# Substitutions in a minibinder directed against an M67 family metallopeptidase

Target, an M67 family metallopeptidase from a Chloroflexota bacterium: MGEGQGEGETGDKRVGSPVPTFRIPNMPFLIPKHVLANIISHALETDPEECCGVLIGVENSAEEARRIQNNHSQPIRRYEMDPIALARAESEADVKGRRIVAIYHSHTHSQAYPSQTDVDNAVQSWWTEPYYVLISLVEKTRPIVRAYRISEDATVTETPITTDGQPYIETTR

Starting binder, 82 residues: MREQLKRLRKRLYKEVMDLILANDPDGPASKELFAAFQRFHEANARFQEAERDGAPPAEIEAIFAEAMALAEELEEKIRRLQ

Backbone model:
Amino acid sequence: MGEGQGEGETGDKRVGSPVPTFRIPNMPFLIPKHVLANIISHALETDPEECCGVLIGVENSAEEARRIQNNHSQPIRRYEMDPIALARAESEADVKGRRIVAIYHSHTHSQAYPSQTDVDNAVQSWWTEPYYVLISLVEKTRPIVRAYRISEDATVTETPITTDGQPYIETTR
Amino acid sequence: MREQLKRLRKRLYKEVMDLILANDPDGPASKELFAAFQRFHEANARFQEAERDGAPPAEIEAIFAEAMALAEELEEKIRRLQ
């Protein structure tokens, strides 16, 4: 259970802002190279266990990665973010006028796509505002990172990643 | 019912975590508070599942009432720590 709730409340209470419950369609998710490198390194350092954490930033842009301990009892195949560390990351982002824009975790033996468990957890917590970022280490020498939106009806939609103004990787469909 | 539980969960999560961070996160009061939140969360998950599976309205309403009772219990625990 790696969910938090800070962002939805903040985004929905601004009178006079165009604040839809979804991000602008087809906007890529911006992950700077150093942030992308950080989460890939985290996954490689943690392999064969799944790593997890959050990306802090604004709107469709990540600015930094915050690594969070995986507290799951079976961490090779599952993750569960430490809820205290997650709450601290949310609080620290709020102080800086930032928010959690993405949740990331690694798949050590499968593709960069959310599992049914990942989708269920996002839906059950109603935490659908952030991007869900997956790092696949099925090919250890060529880690693959992909980003998704998970809606309240459990629809998974891939979001293209841009790094330093260029597409990172071609979306799968 | 759904929107009410959604807003309530959002508020209670923030209140619970703010209190845990302001106090001793590893202490028994914080652990008890988080456990109470988890029971409320699990009732919400059952509510969502019942809706998705098309359960009879009376069953959905019963789960909603259970979730609301757990929220009240959680709110009392929050008040004890403030």

The site includes a helical stretch of the target around Pro83, Ile84, Ala87 and Arg88, and a second patch where helical Val123, Gln124 and Ser125 lead into the loop residue Trp126, with Glu129 and Glu152 nearby. The binder meets these surfaces with its first two helices and the loop between them.

All structures and effects on binding described here come from computation, not experiment. Each candidate is built from, and compared with, the parent, meaning the best design up to that point.

## 1. K6A and Y13M

In the binder's first helix, Lys6 rests against target Trp126 and forms a salt bridge with Glu152, while Tyr13 touches target Gly4. Against the target, the K6A/Y13M form is predicted to perform far worse than the parent. It cannot be placed reliably on the target, so its contacts are unknown. Loss of the lysine's charge and long side chain is a plausible cause, although Y13M may contribute.

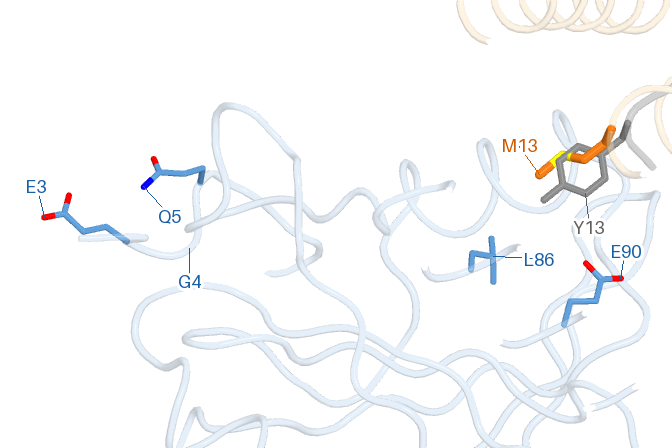
Y13M near target Glu3, Gly4, Gln5, Leu86 and Glu90, with the old side chain in gray, the new one in orange and target residues in blue. Only one of the repeated predictions is pictured each time, with dashes for its possible hydrogen bonds; the text counts only contacts that most of the models share.

## 2. K10R and Q38E

Binder Lys10, in the first helix, contacts target Gln5, and Gln38, in the second, only grazes target Met1. With K10R and Q38E, the binder likely ranks alongside the parent in predicted binding. The pose shifts, Arg10 forms a salt bridge with target Glu129, and Glu38 makes no lasting contact. The new charge pair may simply offset what is given up. Neither substitution is kept.

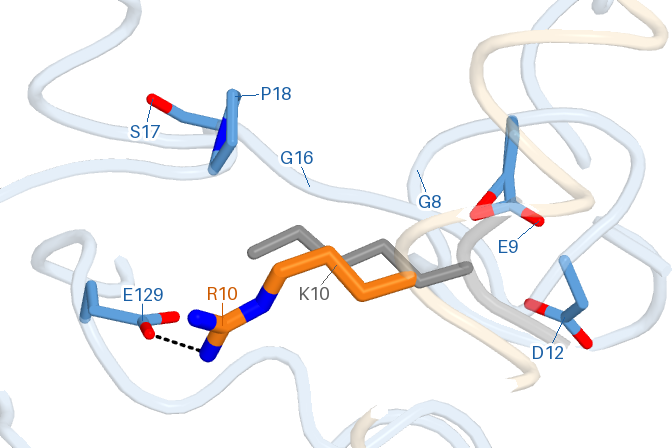
K10R, shown with target residues including Glu9, Asp12 and Glu129.

## 3. K10H and I20Y

Both positions lie in the binder's first helix, where Lys10 meets target Gln5 and Ile20 brushes target Ile84. Modelled binding under K10H and I20Y is severely impaired. Tyr20 settles against Ile84, but His10 has no stable partner, the binder moves, and its Phe34 loses contact with target Pro83. The bulkier tyrosine may displace the binder, or the shorter histidine may fail to anchor it; this pair cannot distinguish the two.

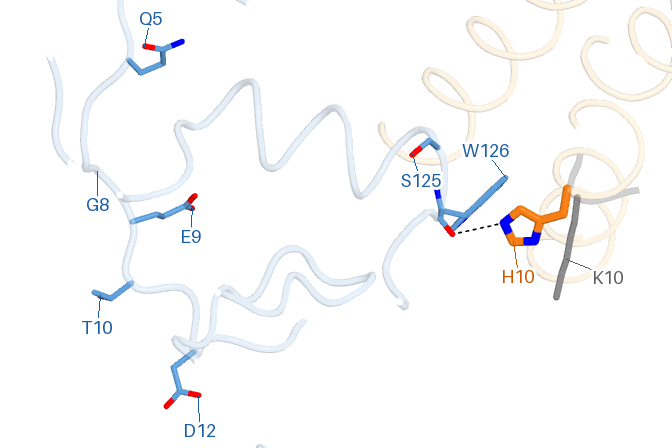
K10H, shown with target residues including Gln5, Ser125 and Trp126.

## 4. R2Y

Arg2, at the start of the binder's first helix, forms a salt bridge with target Glu152. Judged against the parent, R2Y confers improved predicted binding. In an adjusted pose, Tyr2 lies against target Trp126 and hydrogen bonds to both Trp126 and Glu152. Tyrosine probably suits this spot because its ring covers part of the tryptophan while its hydroxyl preserves a polar link to the glutamate. This candidate becomes the parent.

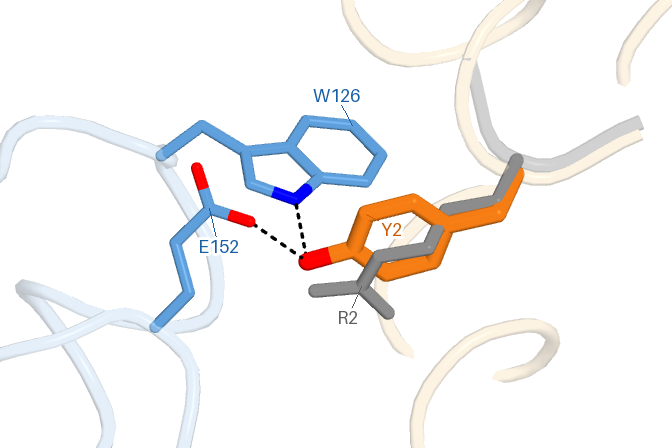
R2Y beside target Trp126 and Glu152.

## 5. A45L

Ala45, in the binder's second helix, sets its methyl group against target Gln124. For the A45L variant, the computed verdict is a greatly impaired binder. Leu45 still touches Gln124, but binder His41, a helical turn away, loses its contacts with target Gln124 and Ser125. A new salt bridge between binder Lys14 and target Asp94 does not compensate. The larger side chain likely props the helix away from a surface that alanine lets it approach closely.

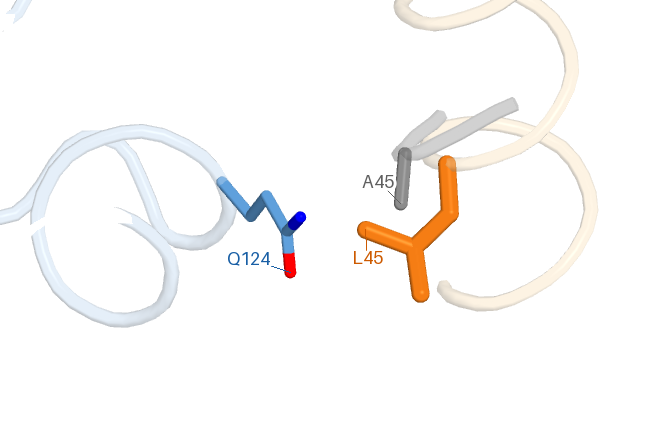
A45L beside target Gln124.

## 6. F34Y

Phe34, in the binder's second helix, leans on target Pro83. The F34Y candidate shows essentially no change from the parent in predicted binding. The pose shifts, yet Tyr34 keeps the proline contact. Aromatic rings pair well with proline, and the added hydroxyl appears to offer nothing further. The parent retains Phe34.

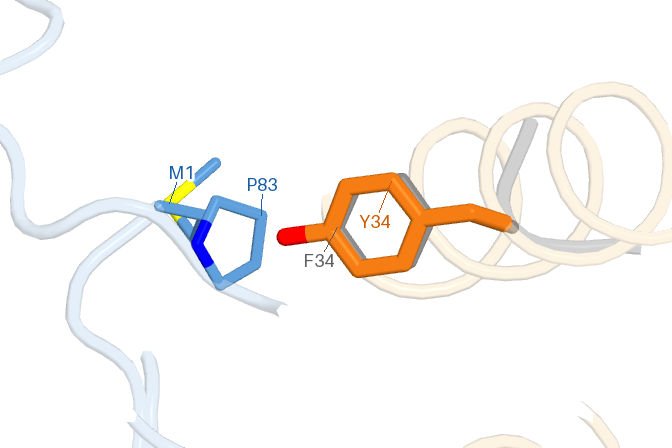
F34Y with target Met1 and Pro83.

## 7. R9P

Arg9, in the binder's first helix, runs along target Ser125 and Trp126 and hydrogen bonds to the Ser125 backbone. Against the target, the R9P form is expected to perform far worse than the parent. No dependable bound arrangement emerges. Proline removes the long side chain and lacks the backbone amide hydrogen that a helix needs, so it probably damages both the contact and the helix that presents it.

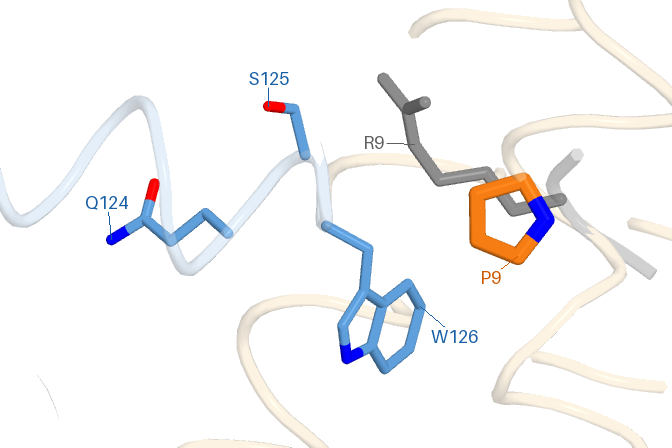
R9P, with the variant laid onto the parent's pose, near target Gln124, Ser125 and Trp126.

## 8. Y2W and R9S

Binder Tyr2 hydrogen bonds to target Trp126 and Glu152, while binder Arg9 covers target Ser125 and Trp126. With Y2W and R9S, the binder is predicted to rank below the parent. Trp2 touches Trp126 without the tyrosine's hydrogen bonds, and Ser9 hydrogen bonds to Trp126 without the arginine's packing.

In the altered pose, binder Lys10 reaches target Trp126 and Glu129, but binder Glu3 comes close to the like-charged target Glu152. Lost hydrogen bonds, reduced coverage and charge repulsion could each play a part.

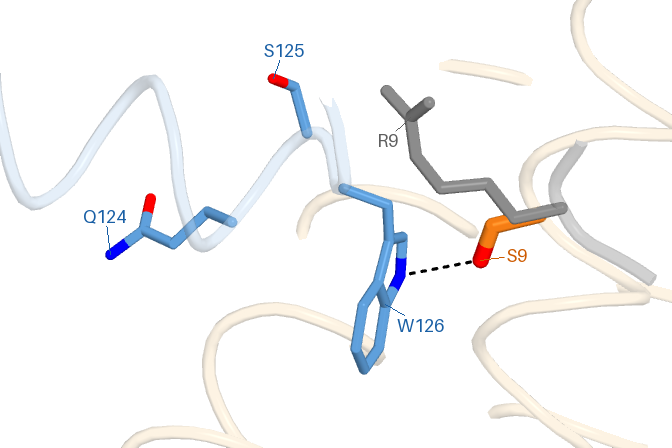
R9S with target Gln124, Ser125 and Trp126.

## 9. M17Q

Met17, in the binder's first helix, makes a nonpolar contact with target Ala87. Computed binding under M17Q is impaired. Gln17 stays against Ala87 and adds a hydrogen bond to target Glu90 as the pose changes. A polar amide is costly to remove from water, and the new bond probably does not repay the loss of methionine's hydrophobic surface.

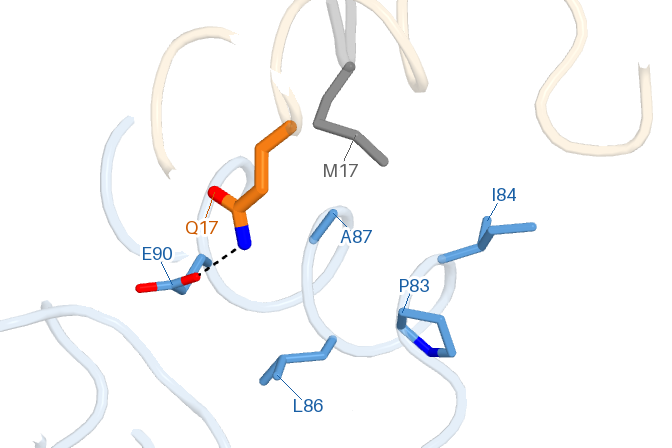
M17Q among target Pro83, Ile84, Leu86, Ala87 and Glu90.

## 10. R9T and M17Y

In the parent, Arg9 engages target Ser125 and Trp126, and Met17 sits against target Ala87. Judged against that design, R9T and M17Y together confer sharply diminished predicted binding. The binder repositions, with Tyr17 touching target Pro83 as well as Ala87, and Thr9 keeping Trp126 but losing Ser125. Short, branched threonine is a poor helix former and may cover too little of the site, while the rigid ring at position 17 may also disturb the fit. Their effects are not separated.

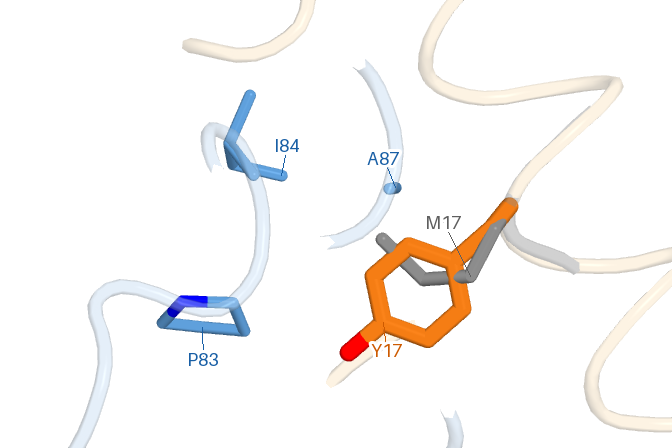
M17Y, with the parent laid onto the new pose, near target Pro83, Ile84 and Ala87.

## 11. A45N

The small binder residue Ala45 faces target Gln124. For the A45N variant, the prediction is an impaired binder. Asn45 maintains that contact, and Gln124 gains packing from binder Gln48 and a hydrogen bond from binder Glu49, but it separates from binder His41. The same separation occurs with leucine, which suggests that added size is the difficulty, whether polar or nonpolar.

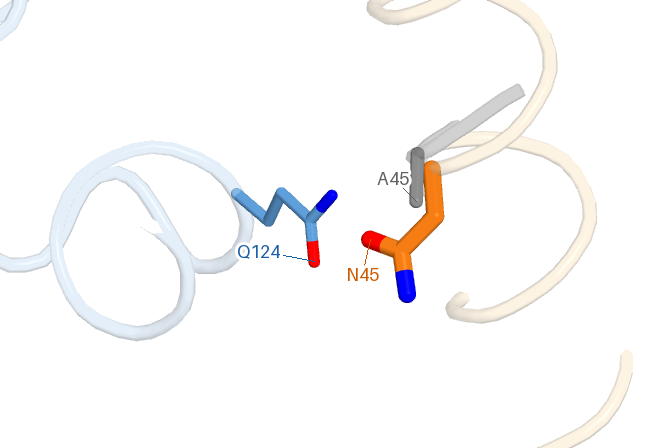
A45N beside target Gln124.

## 12. F34W and A45E

Along the binder's second helix, Phe34 contacts target Pro83 and Ala45 contacts target Gln124. The F34W/A45E candidate is a regression from the parent in modelled binding. Both new side chains keep these partners, and binder Glu49 again hydrogen bonds to Gln124 while binder His41 lets go of it. The recurring pattern is consistent with crowding at position 45, though a cost from Trp34 cannot be excluded.

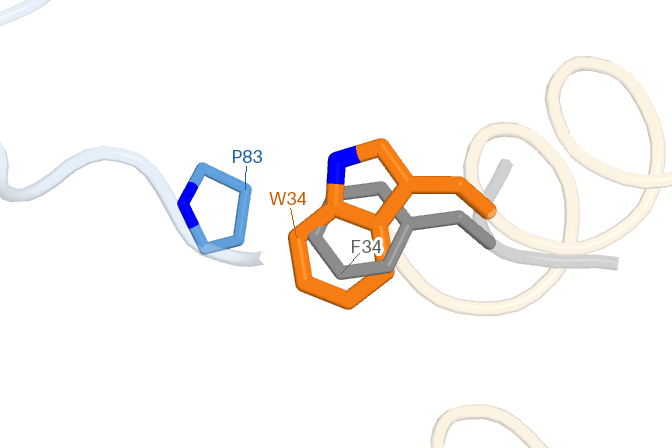
F34W beside target Pro83.

## 13. R9Y and L19T

Binder Arg9 lies across target Ser125 and Trp126 and bonds to the Ser125 backbone, whereas Leu19, further along the same helix, has no persistent target contact. Against the target, the R9Y/L19T form is predicted to perform better than the parent. Tyr9 covers the same residues without the backbone bond, and Thr19 remains off the interface. Binder Lys10 gains contact with Trp126 and a salt bridge to target Glu129, and binder Asn44 bonds to the backbone of target Gln124, although binder Tyr2 gives up its hydrogen bond to Trp126.

A broad aromatic side chain at position 9 may preserve coverage while letting its neighbours settle in. Location makes R9Y the likelier contributor, but it is not tested alone. Both substitutions join R2Y in the new parent.

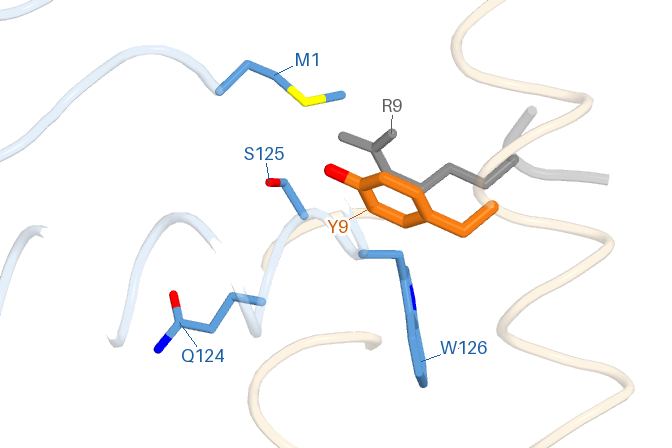
R9Y with target Met1, Gln124, Ser125 and Trp126.

## 14. E51Y

Glu51, in the binder's second helix, has no regular partner on the target. With E51Y, the binder is expected to rank alongside the parent. Tyr51 likewise forms no sustained contact, which probably explains why exchanging a charge for a ring matters so little. The substitution is not carried forward.

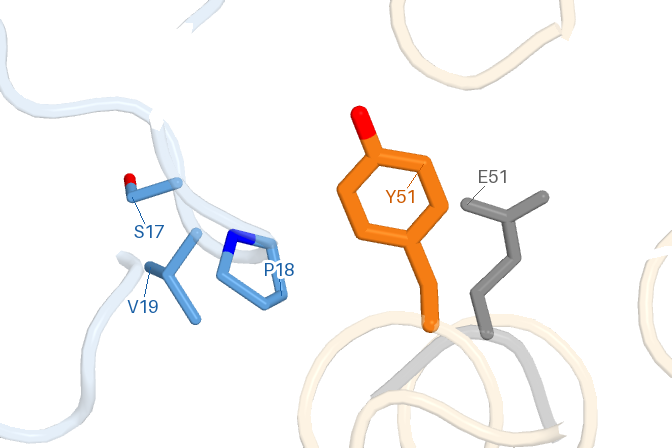
E51Y, shown with target Ser17, Pro18 and Val19.

## 15. Y2F and F37I

Binder Tyr2 rests on target Trp126 and hydrogen bonds to Glu152, while Phe37, in the binder's second helix, does not consistently touch the target. Predicted binding under Y2F and F37I is strongly impaired. Phe2 keeps the ring contact but cannot bond to Glu152, and Ile37 stays out of the interface. The pose shifts, bringing binder Glu3 near Glu152. Binder Lys10 gains a hydrogen bond to the Trp126 backbone, but binder Asn44 loses its bonds to target Gln124 and Trp126, and binder Gln48 loses its bond to target Val123.

As with Trp2, the missing hydroxyl accompanies an unfavourable approach of negative charges, suggesting that it helps position the helix. F37I could also alter the binder's internal packing.

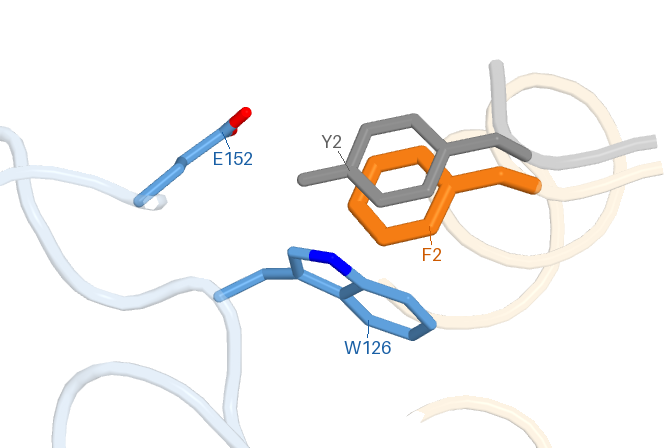
Y2F beside target Trp126 and Glu152.

## 16. K6L

Lys6, in the binder's first helix, lies against target Trp126 and Glu152 and forms a salt bridge with the latter. The K6L candidate is a computed regression from the parent. Leu6 retains only the tryptophan contact. Binder Tyr2 regains its hydrogen bond to Trp126, but binder Asn44 loses those to Trp126 and the target Gln124 backbone. Lysine appears to serve two purposes, offering a hydrocarbon stem to the ring and a positive tip to the glutamate, and leucine supplies only the first.

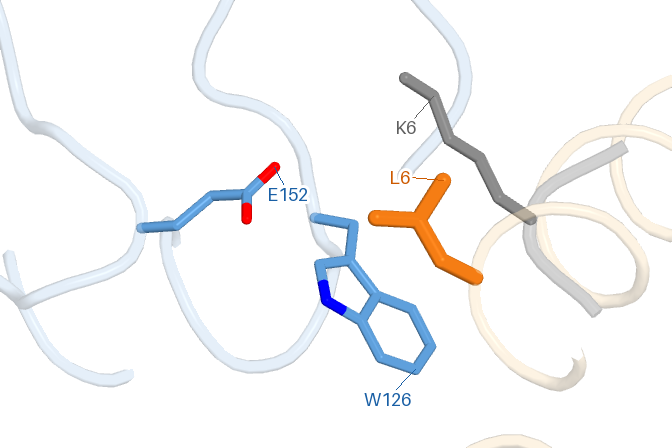
K6L beside target Trp126 and Glu152.

## The resulting design and the target's preferences

The best design is candidate 13, which carries R2Y, R9Y and L19T: MYEQLKRLYKRLYKEVMDTILANDPDGPASKELFAAFQRFHEANARFQEAERDGAPPAEIEAIFAEAMALAEELEEKIRRLQ

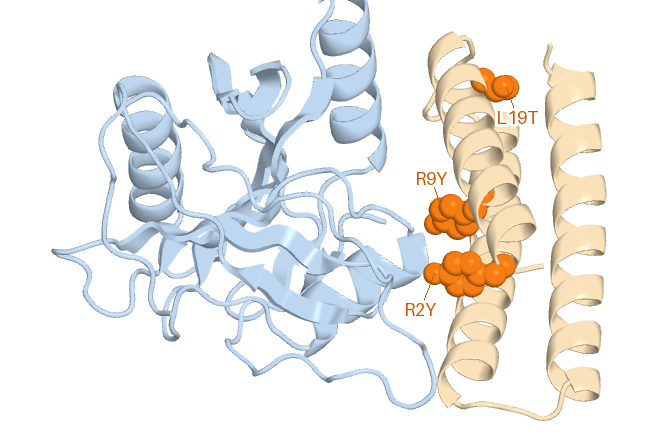
The whole final complex, with the target in pale blue, the binder in pale orange and the side chains changed by R2Y, R9Y and L19T as orange spheres.

This design is predicted to bind far better than the starting binder, and its interface is modelled with confidence.

The predictions favor a binder that surrounds target Trp126 with rings and long side chains while satisfying the nearby glutamates. On the binder's first helix, that means tyrosine at position 2 to hydrogen bond with target Glu152, lysine at 6 to pair with the same residue, and a large side chain at 9, with tyrosine in the best design. Binder Lys10 adds a salt bridge to target Glu129, although that pairing also appears in candidates that bring no gain.

On the second helix, the predictions favor a small alanine at 45, which seems to leave room for binder His41, Asn44 and Gln48 to engage the target from Val123 to Trp126. Toward target Pro83, Ile84 and Ala87, they favor nonpolar contact, with methionine at 17 and phenylalanine or tyrosine at 34. Binder Leu21 and Pro25 also touch this patch but are not varied.

The changes to avoid, on these predictions, are enlarging position 45, removing the charge at 6, placing proline at 9 and putting polar glutamine at 17. Short side chains at 9, rings without a hydroxyl at 2, and histidine at 10 also look unfavourable, though each is seen only alongside another substitution. An added hydrogen bond or salt bridge is not expected to help when it comes at the expense of the close fit around target Gln124, Ser125 and Trp126.